# Changing a nanobody against an Imm40 family immunity protein

The target, an Imm40 family immunity protein from Bacteroidales: AYLQNRSFTKYHKSCPSKSETLRIAEEYYNSNIPILGGDVYFFNNGNIKPTYDNWYCNRNNSETSYEYVARSYQVACDYIKKYPDNANIFFSIVKGHIDE

The starting binder, a 119-residue nanobody: QVKLEESGGGLVQAGRSLRLSCAASEHLDSFDVLGWFRQAPGKERESVAVIITLTGITSYADSVKGRFTISRDNAKKTLYLQMNSLKPEDTAVYYCAAIRLGRDIKSSWGQGTQVTVSS

The predicted pose of the binder on its target:
Amino acid sequence: AYLQNRSFTKYHKSCPSKSETLRIAEEYYNSNIPILGGDVYFFNNGNIKPTYDNWYCNRNNSETSYEYVARSYQVACDYIKKYPDNANIFFSIVKGHIDE
Amino acid sequence: QVKLEESGGGLVQAGRSLRLSCAASEHLDSFDVLGWFRQAPGKERESVAVIITLTGITSYADSVKGRFTISRDNAKKTLYLQMNSLKPEDTAVYYCAAIRLGRDIKSSWGQGTQVTVSS
């Protein structure tokens, strides 16, 4: 329901890493997999450098696993969408586990 | 420790093609970035082609764009570099790399395969 109100362009020609990463984040959400955080890297001409820009989302004590998965997805999407557009960046995301 | 083994190098005339392979001892998706790098005598190692495993997005050095293609076969745990329209300046030892990103960037390298392009 929450995700149904989001409109994503299938292609972001100026920053394809954002649209592809958002699609993968949605796949994690749909699979009930929380997103623990992520990092932003700069690369140009094949060289990779950390930007040291990152986010994380720790589970709150009062959250069910379902609530955490949903919030962690929202946090990741908000960070990625707000990150300045740049053809020379990409994101890594760290998925978690939901055991039992 | 991942083991990476390159193959497919050799001596080739300018204008011809070679395909390099890199066999990995682990699933390729356990890494964040896979790539090919090269080092010519007396020069620093430089990036040739990389693929970001999460998204499949590739990036190439300007000197090889349109001529080289990076690809992979996850079932075979193998990374490839198709090198077309080879030039003498492509002569180098080519290395496969598997990179885990995070707080510390950790890179694993193959031993390299020689590519020599004669004019």

The target site includes helical residues Pro16, Ser17, Glu20, Ile24 and Tyr28, strand residues Tyr41, Phe43, Ile48, Phe90 and Ile93, and a loop at Asn45 and Gly46. All structures and outcomes here are a model's predictions, unverified by experiment.

Each variant is compared with the parent sequence, the best design so far. Numbering is sequential along each chain, without an antibody scheme.

## R103D and S107W

Would these CDR3 changes be a predicted gain or loss for binding?

Result: A gain, and both are carried forward. The starting binder has no reliable pose, but now Trp107 lies against target Ile48 and hydrogen-bonds to the target's Gly46 backbone. Asp103 makes no lasting contact. The large ring may provide a foothold, though neither change is tested alone.

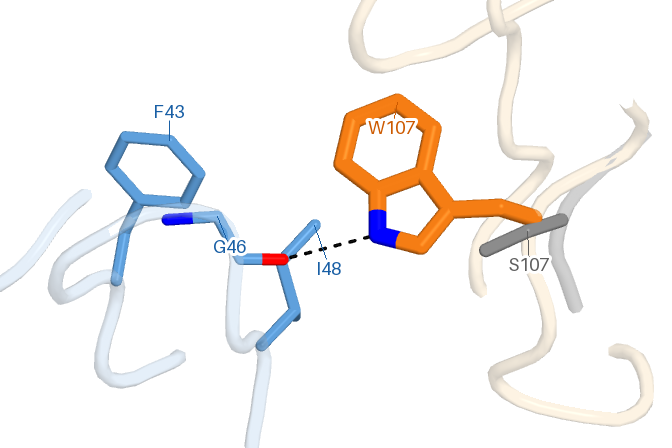
S107W near target Phe43, Gly46 and Ile48, with the old side chain gray, the new one orange and target residues blue. The close-ups each come from a single predicted structure, whose polar contacts are dashed; the text goes by what most predictions agree on, which may be fewer bonds.

## V50E, L54M and I57S

Is this variant's predicted binding better, worse or tied?

Result: Far worse. In the parent sequence, these CDR2 residues meet the target at Phe43 (Val50), Ile24 and Ile93 (Leu54), and Pro16, Ser17 and Glu20 (Ile57). No dependable pose remains, plausibly because two hydrophobic side chains become charged or polar.

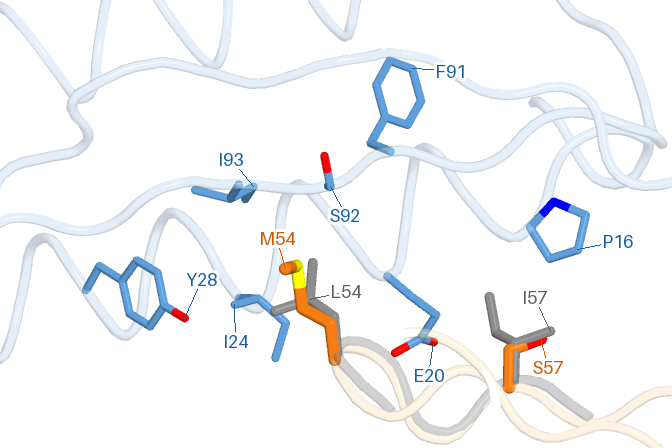
L54M and I57S near target Pro16, Glu20, Ile24 and Ile93.

## L54A

Is L54A expected to make a better binder?

Result: No, a much worse one. This change alone leaves the pose uncertain. Alanine's methyl group is probably too short to bridge target Ile24 and Ile93 as leucine does.

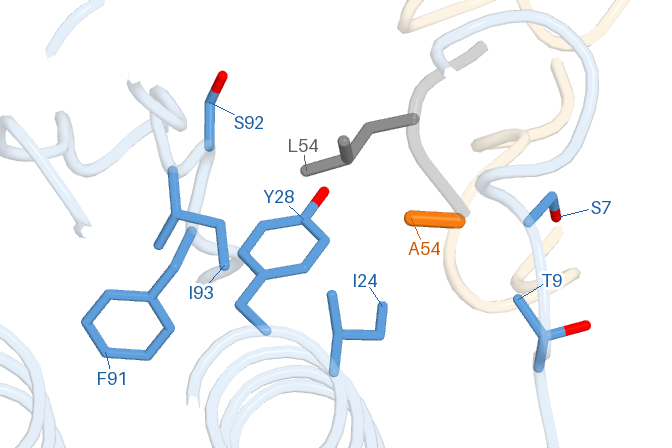
L54A near target Ile24, Tyr28 and Ile93.

## L54E, L101F and I105F

True or false: this variant is predicted to outperform the parent sequence.

Result: False, it underperforms, with no settled pose. Binder Leu101 and Ile105 both originally touch target Tyr41 and Ile48. Rigid rings may fit poorly there, while Glu54 brings charge to a hydrophobic patch.

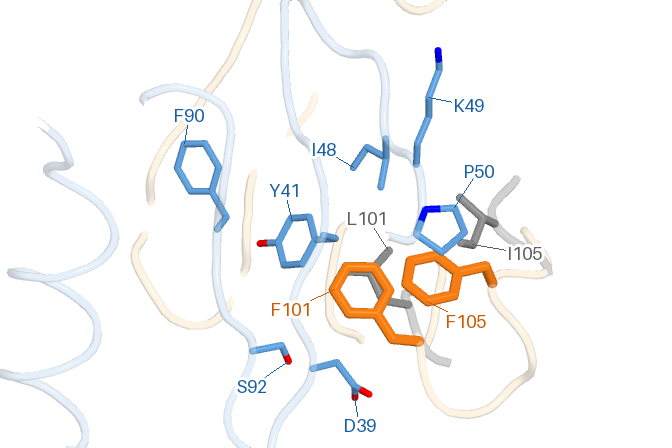
L101F and I105F near target Tyr41, Ile48, Pro50 and Phe90.

## V33R and W107V

Is this variant a stronger binder in the model?

Result: No, far weaker, and its placement is uncertain. Val33 in CDR1 rests against target Ile48 and Phe90, an unlikely home for charged arginine. Valine at 107 also removes the ring that meets target Ile48.

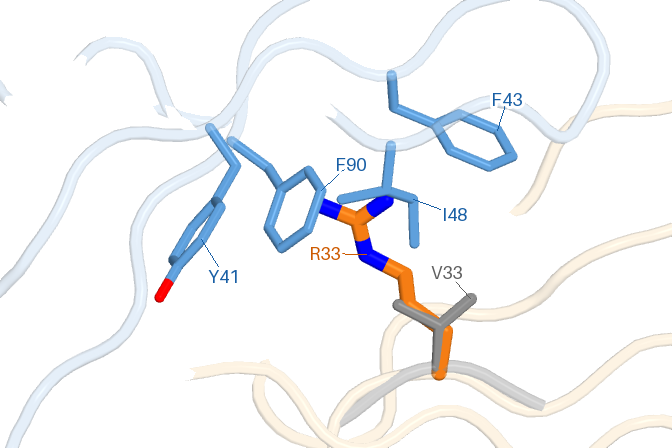
V33R near target Ile48 and Phe90.

## V33P, T55N and I105G

Would these changes be a gain or a loss for computed binding?

Result: A large loss, without a reliable pose. Glycine removes the side chain touching target Tyr41, Ile48 and Pro50. Proline may distort CDR1, and asparagine may fit target Glu20 less well than Thr55 does.

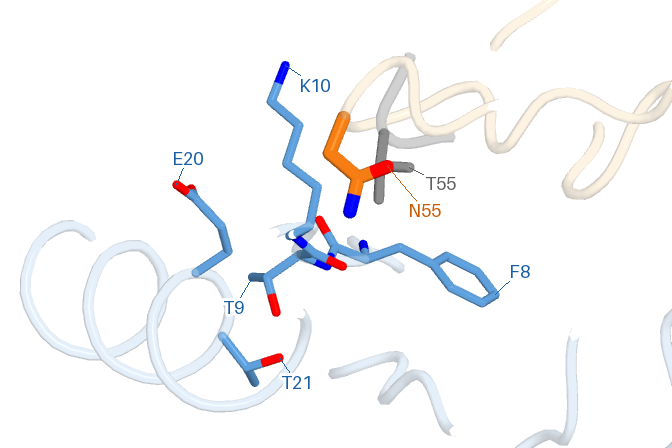
T55N near target Glu20 and Thr21.

## R100Y and W107I

Which tag fits the prediction for this variant: better, worse or tie?

Result: Worse, and the pose becomes uncertain. Binder Arg100 has no stable contact to lose, so suspicion falls on removing Trp107 from target Gly46 and Ile48, although the changes are not separated.

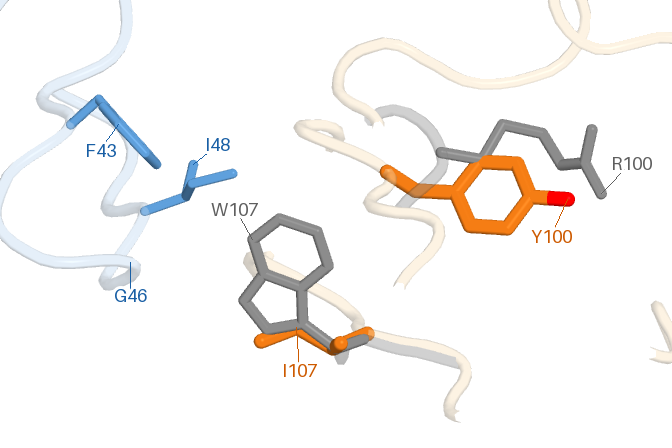
W107I and R100Y with target Phe43, Gly46 and Ile48.

## I99G

Does I99G make a better binder in the model?

Result: Yes, a far better one, which becomes the parent sequence. Binder residue 99 gives up its contact with target Ile48, and the pose shifts. Framework Ser47 now hydrogen-bonds to the target's Gly46 backbone, and binder Val50 moves from target Phe43 to Gly46. Binder Ile57 leaves target Pro16, and binder Leu101 leaves target Ile48. Removing bulk may let the nanobody settle closer to the target loop.

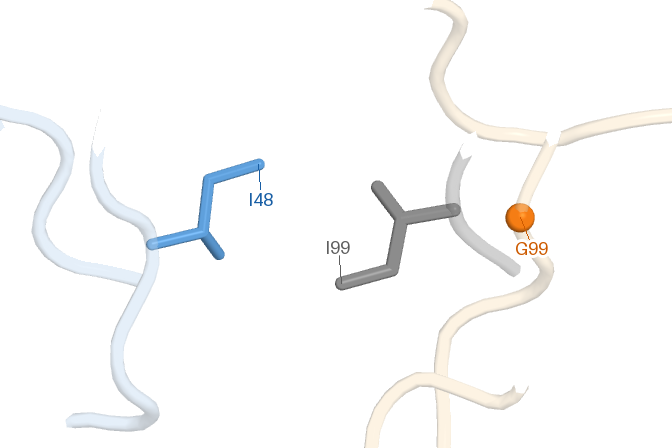
I99G near target Ile48.

## V33I and G102S

True or false: this variant is expected to bind better than the parent sequence.

Result: False, it falls far behind. Binder residue 33 still meets target Ile48, residue 102 still grazes target Tyr41, and Val50 regains target Phe43. The contacts do not explain the drop.

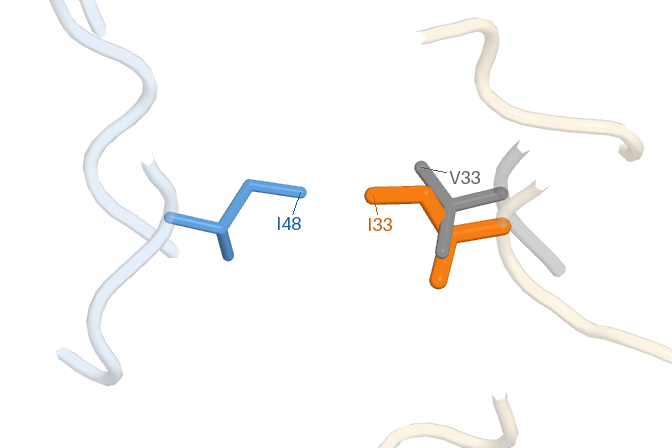
V33I near target Ile48.

## I52L, L54E and S59Y

Is this variant predicted to bind more strongly?

Result: No, much more weakly. In a shifted pose, Leu52 loses target Phe43, and Glu54 only brushes target Tyr28 and Ile93. Tyr59 keeps target Phe43 but lacks serine's hydrogen bonds to the target backbone at Asn45 and Gly46. Lost packing and lost bonds could both contribute.

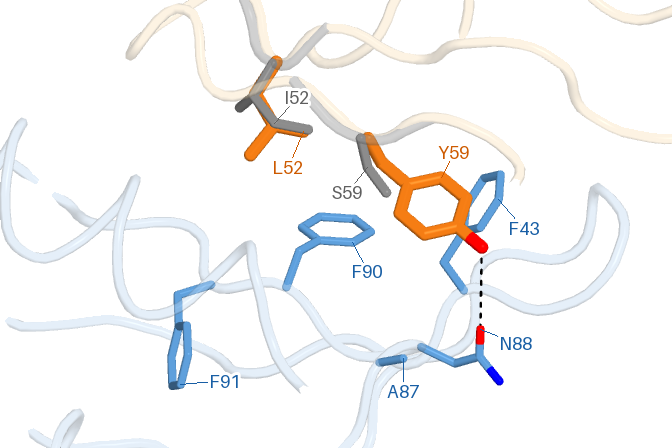
S59Y and I52L near target Phe43 and Phe90.

## I52L and I57Y

Would this pair bring a modelled gain or loss in binding?

Result: A large loss. Leu52 retains target Phe43 and Phe90, while Tyr57 reaches target Lys10 and hydrogen-bonds to target His12. However, the pose shifts, parting binder Leu54 from target Ile24 and binder Thr55 from target Glu20. The new contacts apparently cannot replace those on the helix.

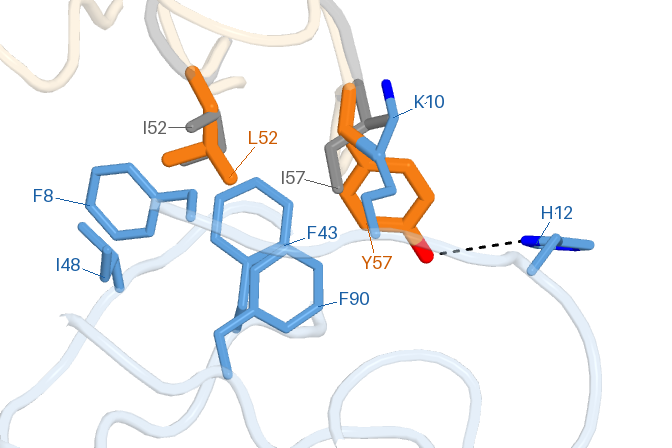
I57Y and I52L near target Lys10, His12, Phe43 and Phe90.

## I52L, G56D and D103R

Better, worse or tie: how does predicted binding compare?

Result: Worse. Leu52 keeps both target phenylalanines, Asp56 makes no steady contact, and Arg103 reaches target Tyr52. The cost may lie elsewhere, since binder Val33 loses target Ile48 and binder Ile57 loses target Ser17.

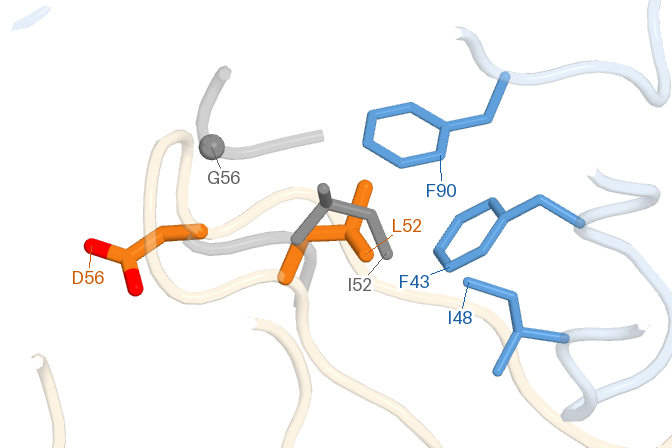
I52L and G56D with target Phe43, Ile48 and Phe90.

## I57L and S59G

Do these changes improve computed binding?

Result: No, it is about the same, and neither is kept. Leu57 trades target Phe43 for Pro16 and Glu20. Gly59 loses serine's bonds to the target loop, but binder Asp62 and Lys65 form new hydrogen bonds to target Asn45, perhaps compensating.

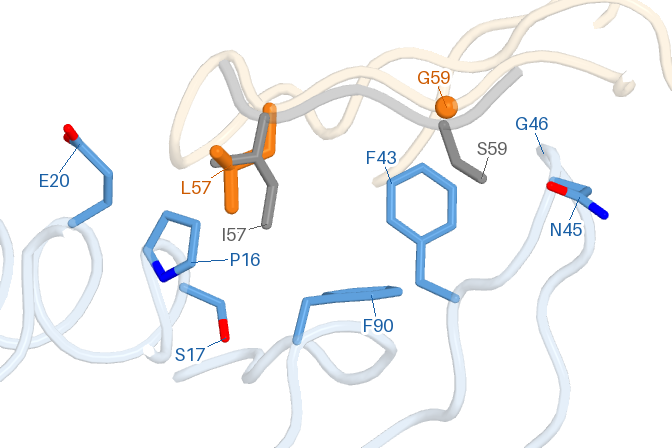
I57L and S59G near target Pro16, Glu20, Phe43 and Asn45.

## I57E

True or false: I57E would beat the parent sequence in predicted binding.

Result: False, it would underperform. The pose shifts, and Glu57 keeps target Phe43 but loses Ser17. Its negative charge may be unwelcome near target Glu20.

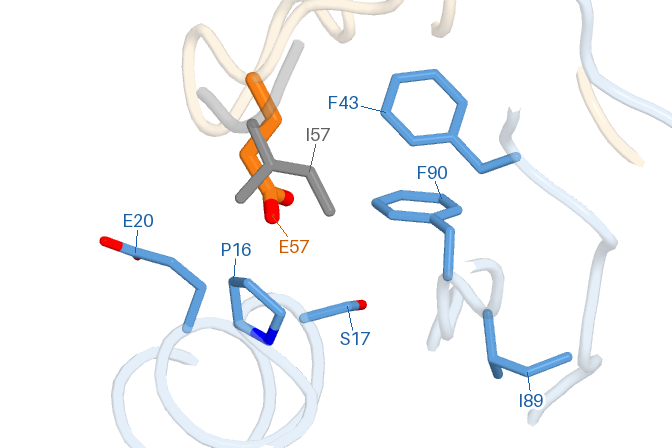
I57E near target Ser17, Glu20 and Phe43.

## V33R, I57W and S59M

Is this variant expected to be a stronger binder?

Result: No, a far weaker one, with no dependable pose. Arginine again puts charge by target Ile48, tryptophan may crowd target Ser17 and Phe43, and methionine lacks serine's hydrogen-bonding hydroxyl. Any of these could be responsible.

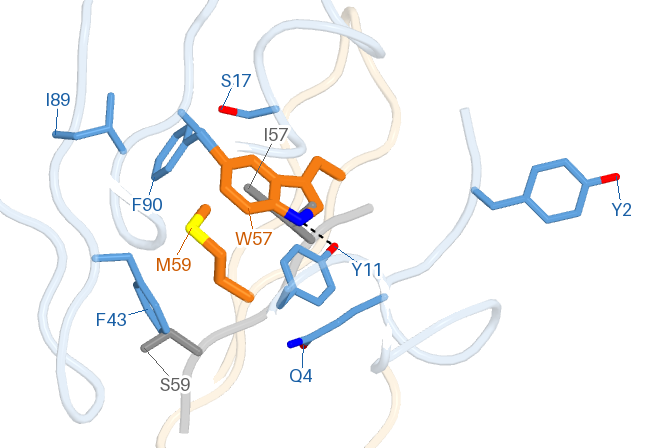
I57W and S59M near target Ser17, Phe43 and Phe90.

## I52E, S59R and G102M

Would these changes mean a gain or a loss in predicted affinity?

Result: A large loss, and the binder cannot be placed reliably. Binder Ile52 and Ser59 both originally touch target Phe43, where two charged replacements are probably costly to bury. Binder Gly102 has little contact to lose.

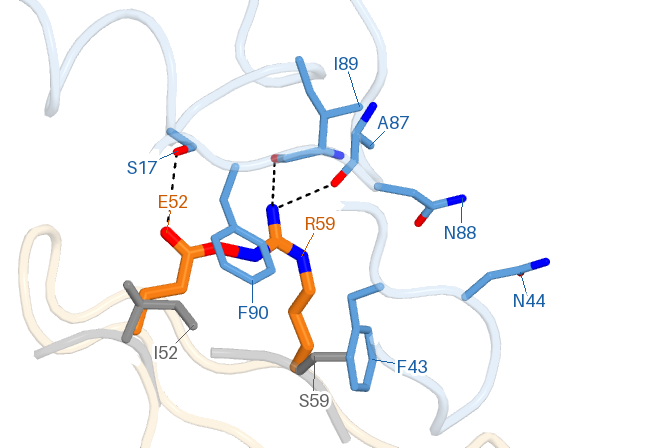
S59R and I52E near target Phe43, Asn44 and Phe90.

## I57L, R100Y and G102S

Should this variant's modelled binding be tagged better, worse or tie?

Result: Better, and all three changes are carried forward. Leu57 keeps target Ser17 and Phe43 while adding Pro16 and Glu20. Neither Tyr100 nor Ser102 touches the target steadily. Leucine's broader packing is a plausible cause, but it is not isolated, and it only ties when paired with S59G.

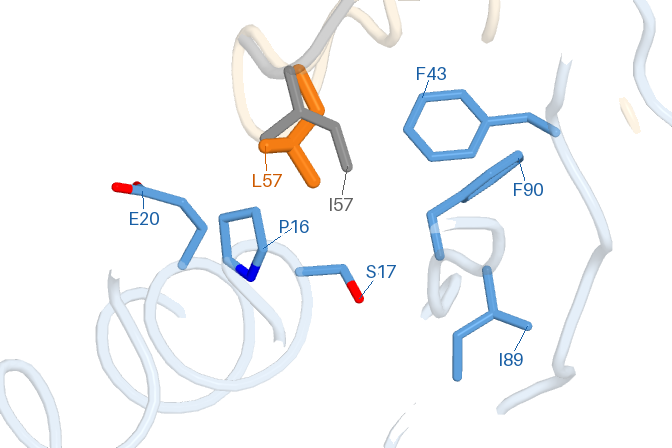
I57L near target Pro16, Ser17, Glu20 and Phe43.

## I52Y, L54Q and S59G

Are these changes predicted to make a better binder?

Result: No, a far worse one. Gln54 hydrogen-bonds to target Tyr28 and the target's Ile93 backbone, but gives up leucine's hydrophobic packing. Tyr52 loses target Phe43, and Gly59 loses the bonds to the target loop. The new polar contacts seem insufficient compensation.

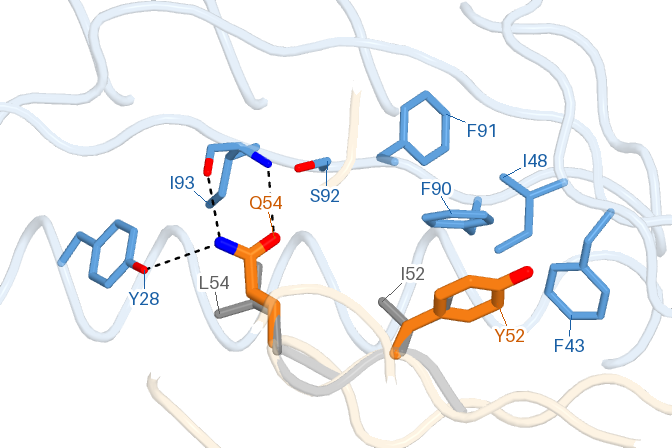
I52Y and L54Q near target Tyr28, Phe43, Phe90 and Ile93.

## T55L

True or false: T55L would outperform the parent sequence in computed binding.

Result: False, the two roughly tie, and threonine stays. Leu55 keeps target Glu20 and adds Phe90, while binder Ile52 gains target Ile48. Binder Leu54 and Leu57 lose target Ile93 and Glu20 respectively, so the effects may cancel.

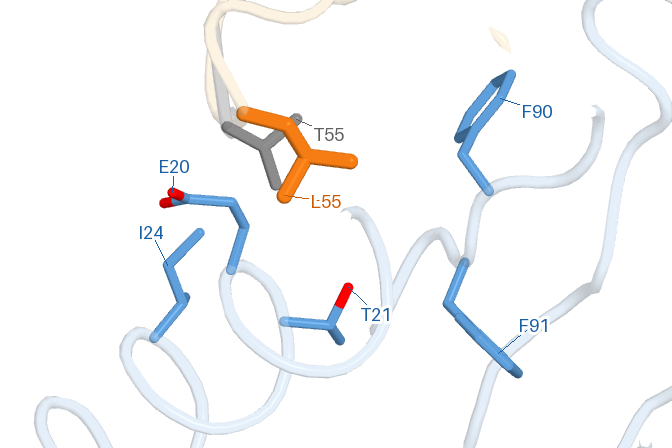
T55L near target Glu20, Ile24 and Phe90.

## What this target wants from a binder

The best design carries I57L, I99G, R100Y, G102S, R103D and S107W. It has a confidently modelled interface and is predicted to bind far better than the start.

Its sequence: QVKLEESGGGLVQAGRSLRLSCAASEHLDSFDVLGWFRQAPGKERESVAVIITLTGLTSYADSVKGRFTISRDNAKKTLYLQMNSLKPEDTAVYYCAAGYLSDDIKWSWGQGTQVTVSS

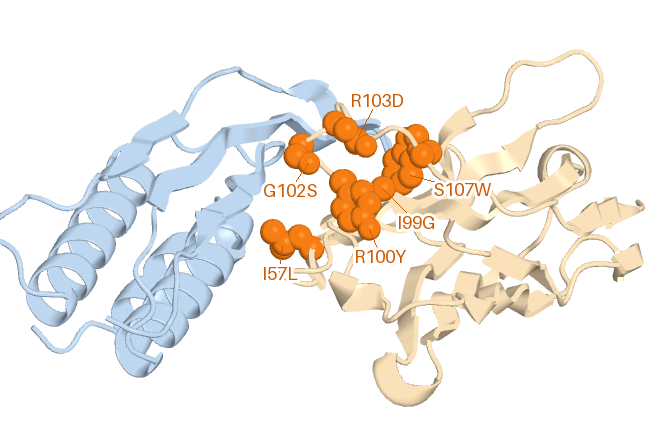
The final complex, with the target pale blue, the binder pale orange and side chains that differ from the start as orange spheres.

The predictions favor medium-sized aliphatic side chains in CDR2: Ile52 on target Phe43 and Phe90, Leu54 on target Ile24 and Ile93, and Leu57 between the target helix and Phe43. Position 55, against target Glu20, accepts threonine or leucine. Binder Val33, Val50 and Ile105 gather around target Ile48, while Leu101 covers target Tyr41 and Phe90.

At the target's Asn45 and Gly46 loop, they favor hydrogen bonds from the binder's small Ser47 and Ser59 and its Asp62 backbone. Glycine is preferred to isoleucine at binder position 99 despite making less contact. Binder Trp107 arrives with the first improvement but is not among the final steady contacts.

The clearest things to avoid in the binder are shortening Leu54 to alanine and placing glutamate at 57. Combined changes also argue, less directly, against charge at 33, 50, 52 or 54, aromatic rings at 57, and bulk at 59. Even the conservative V33I and I52L appear only in variants predicted to bind worse.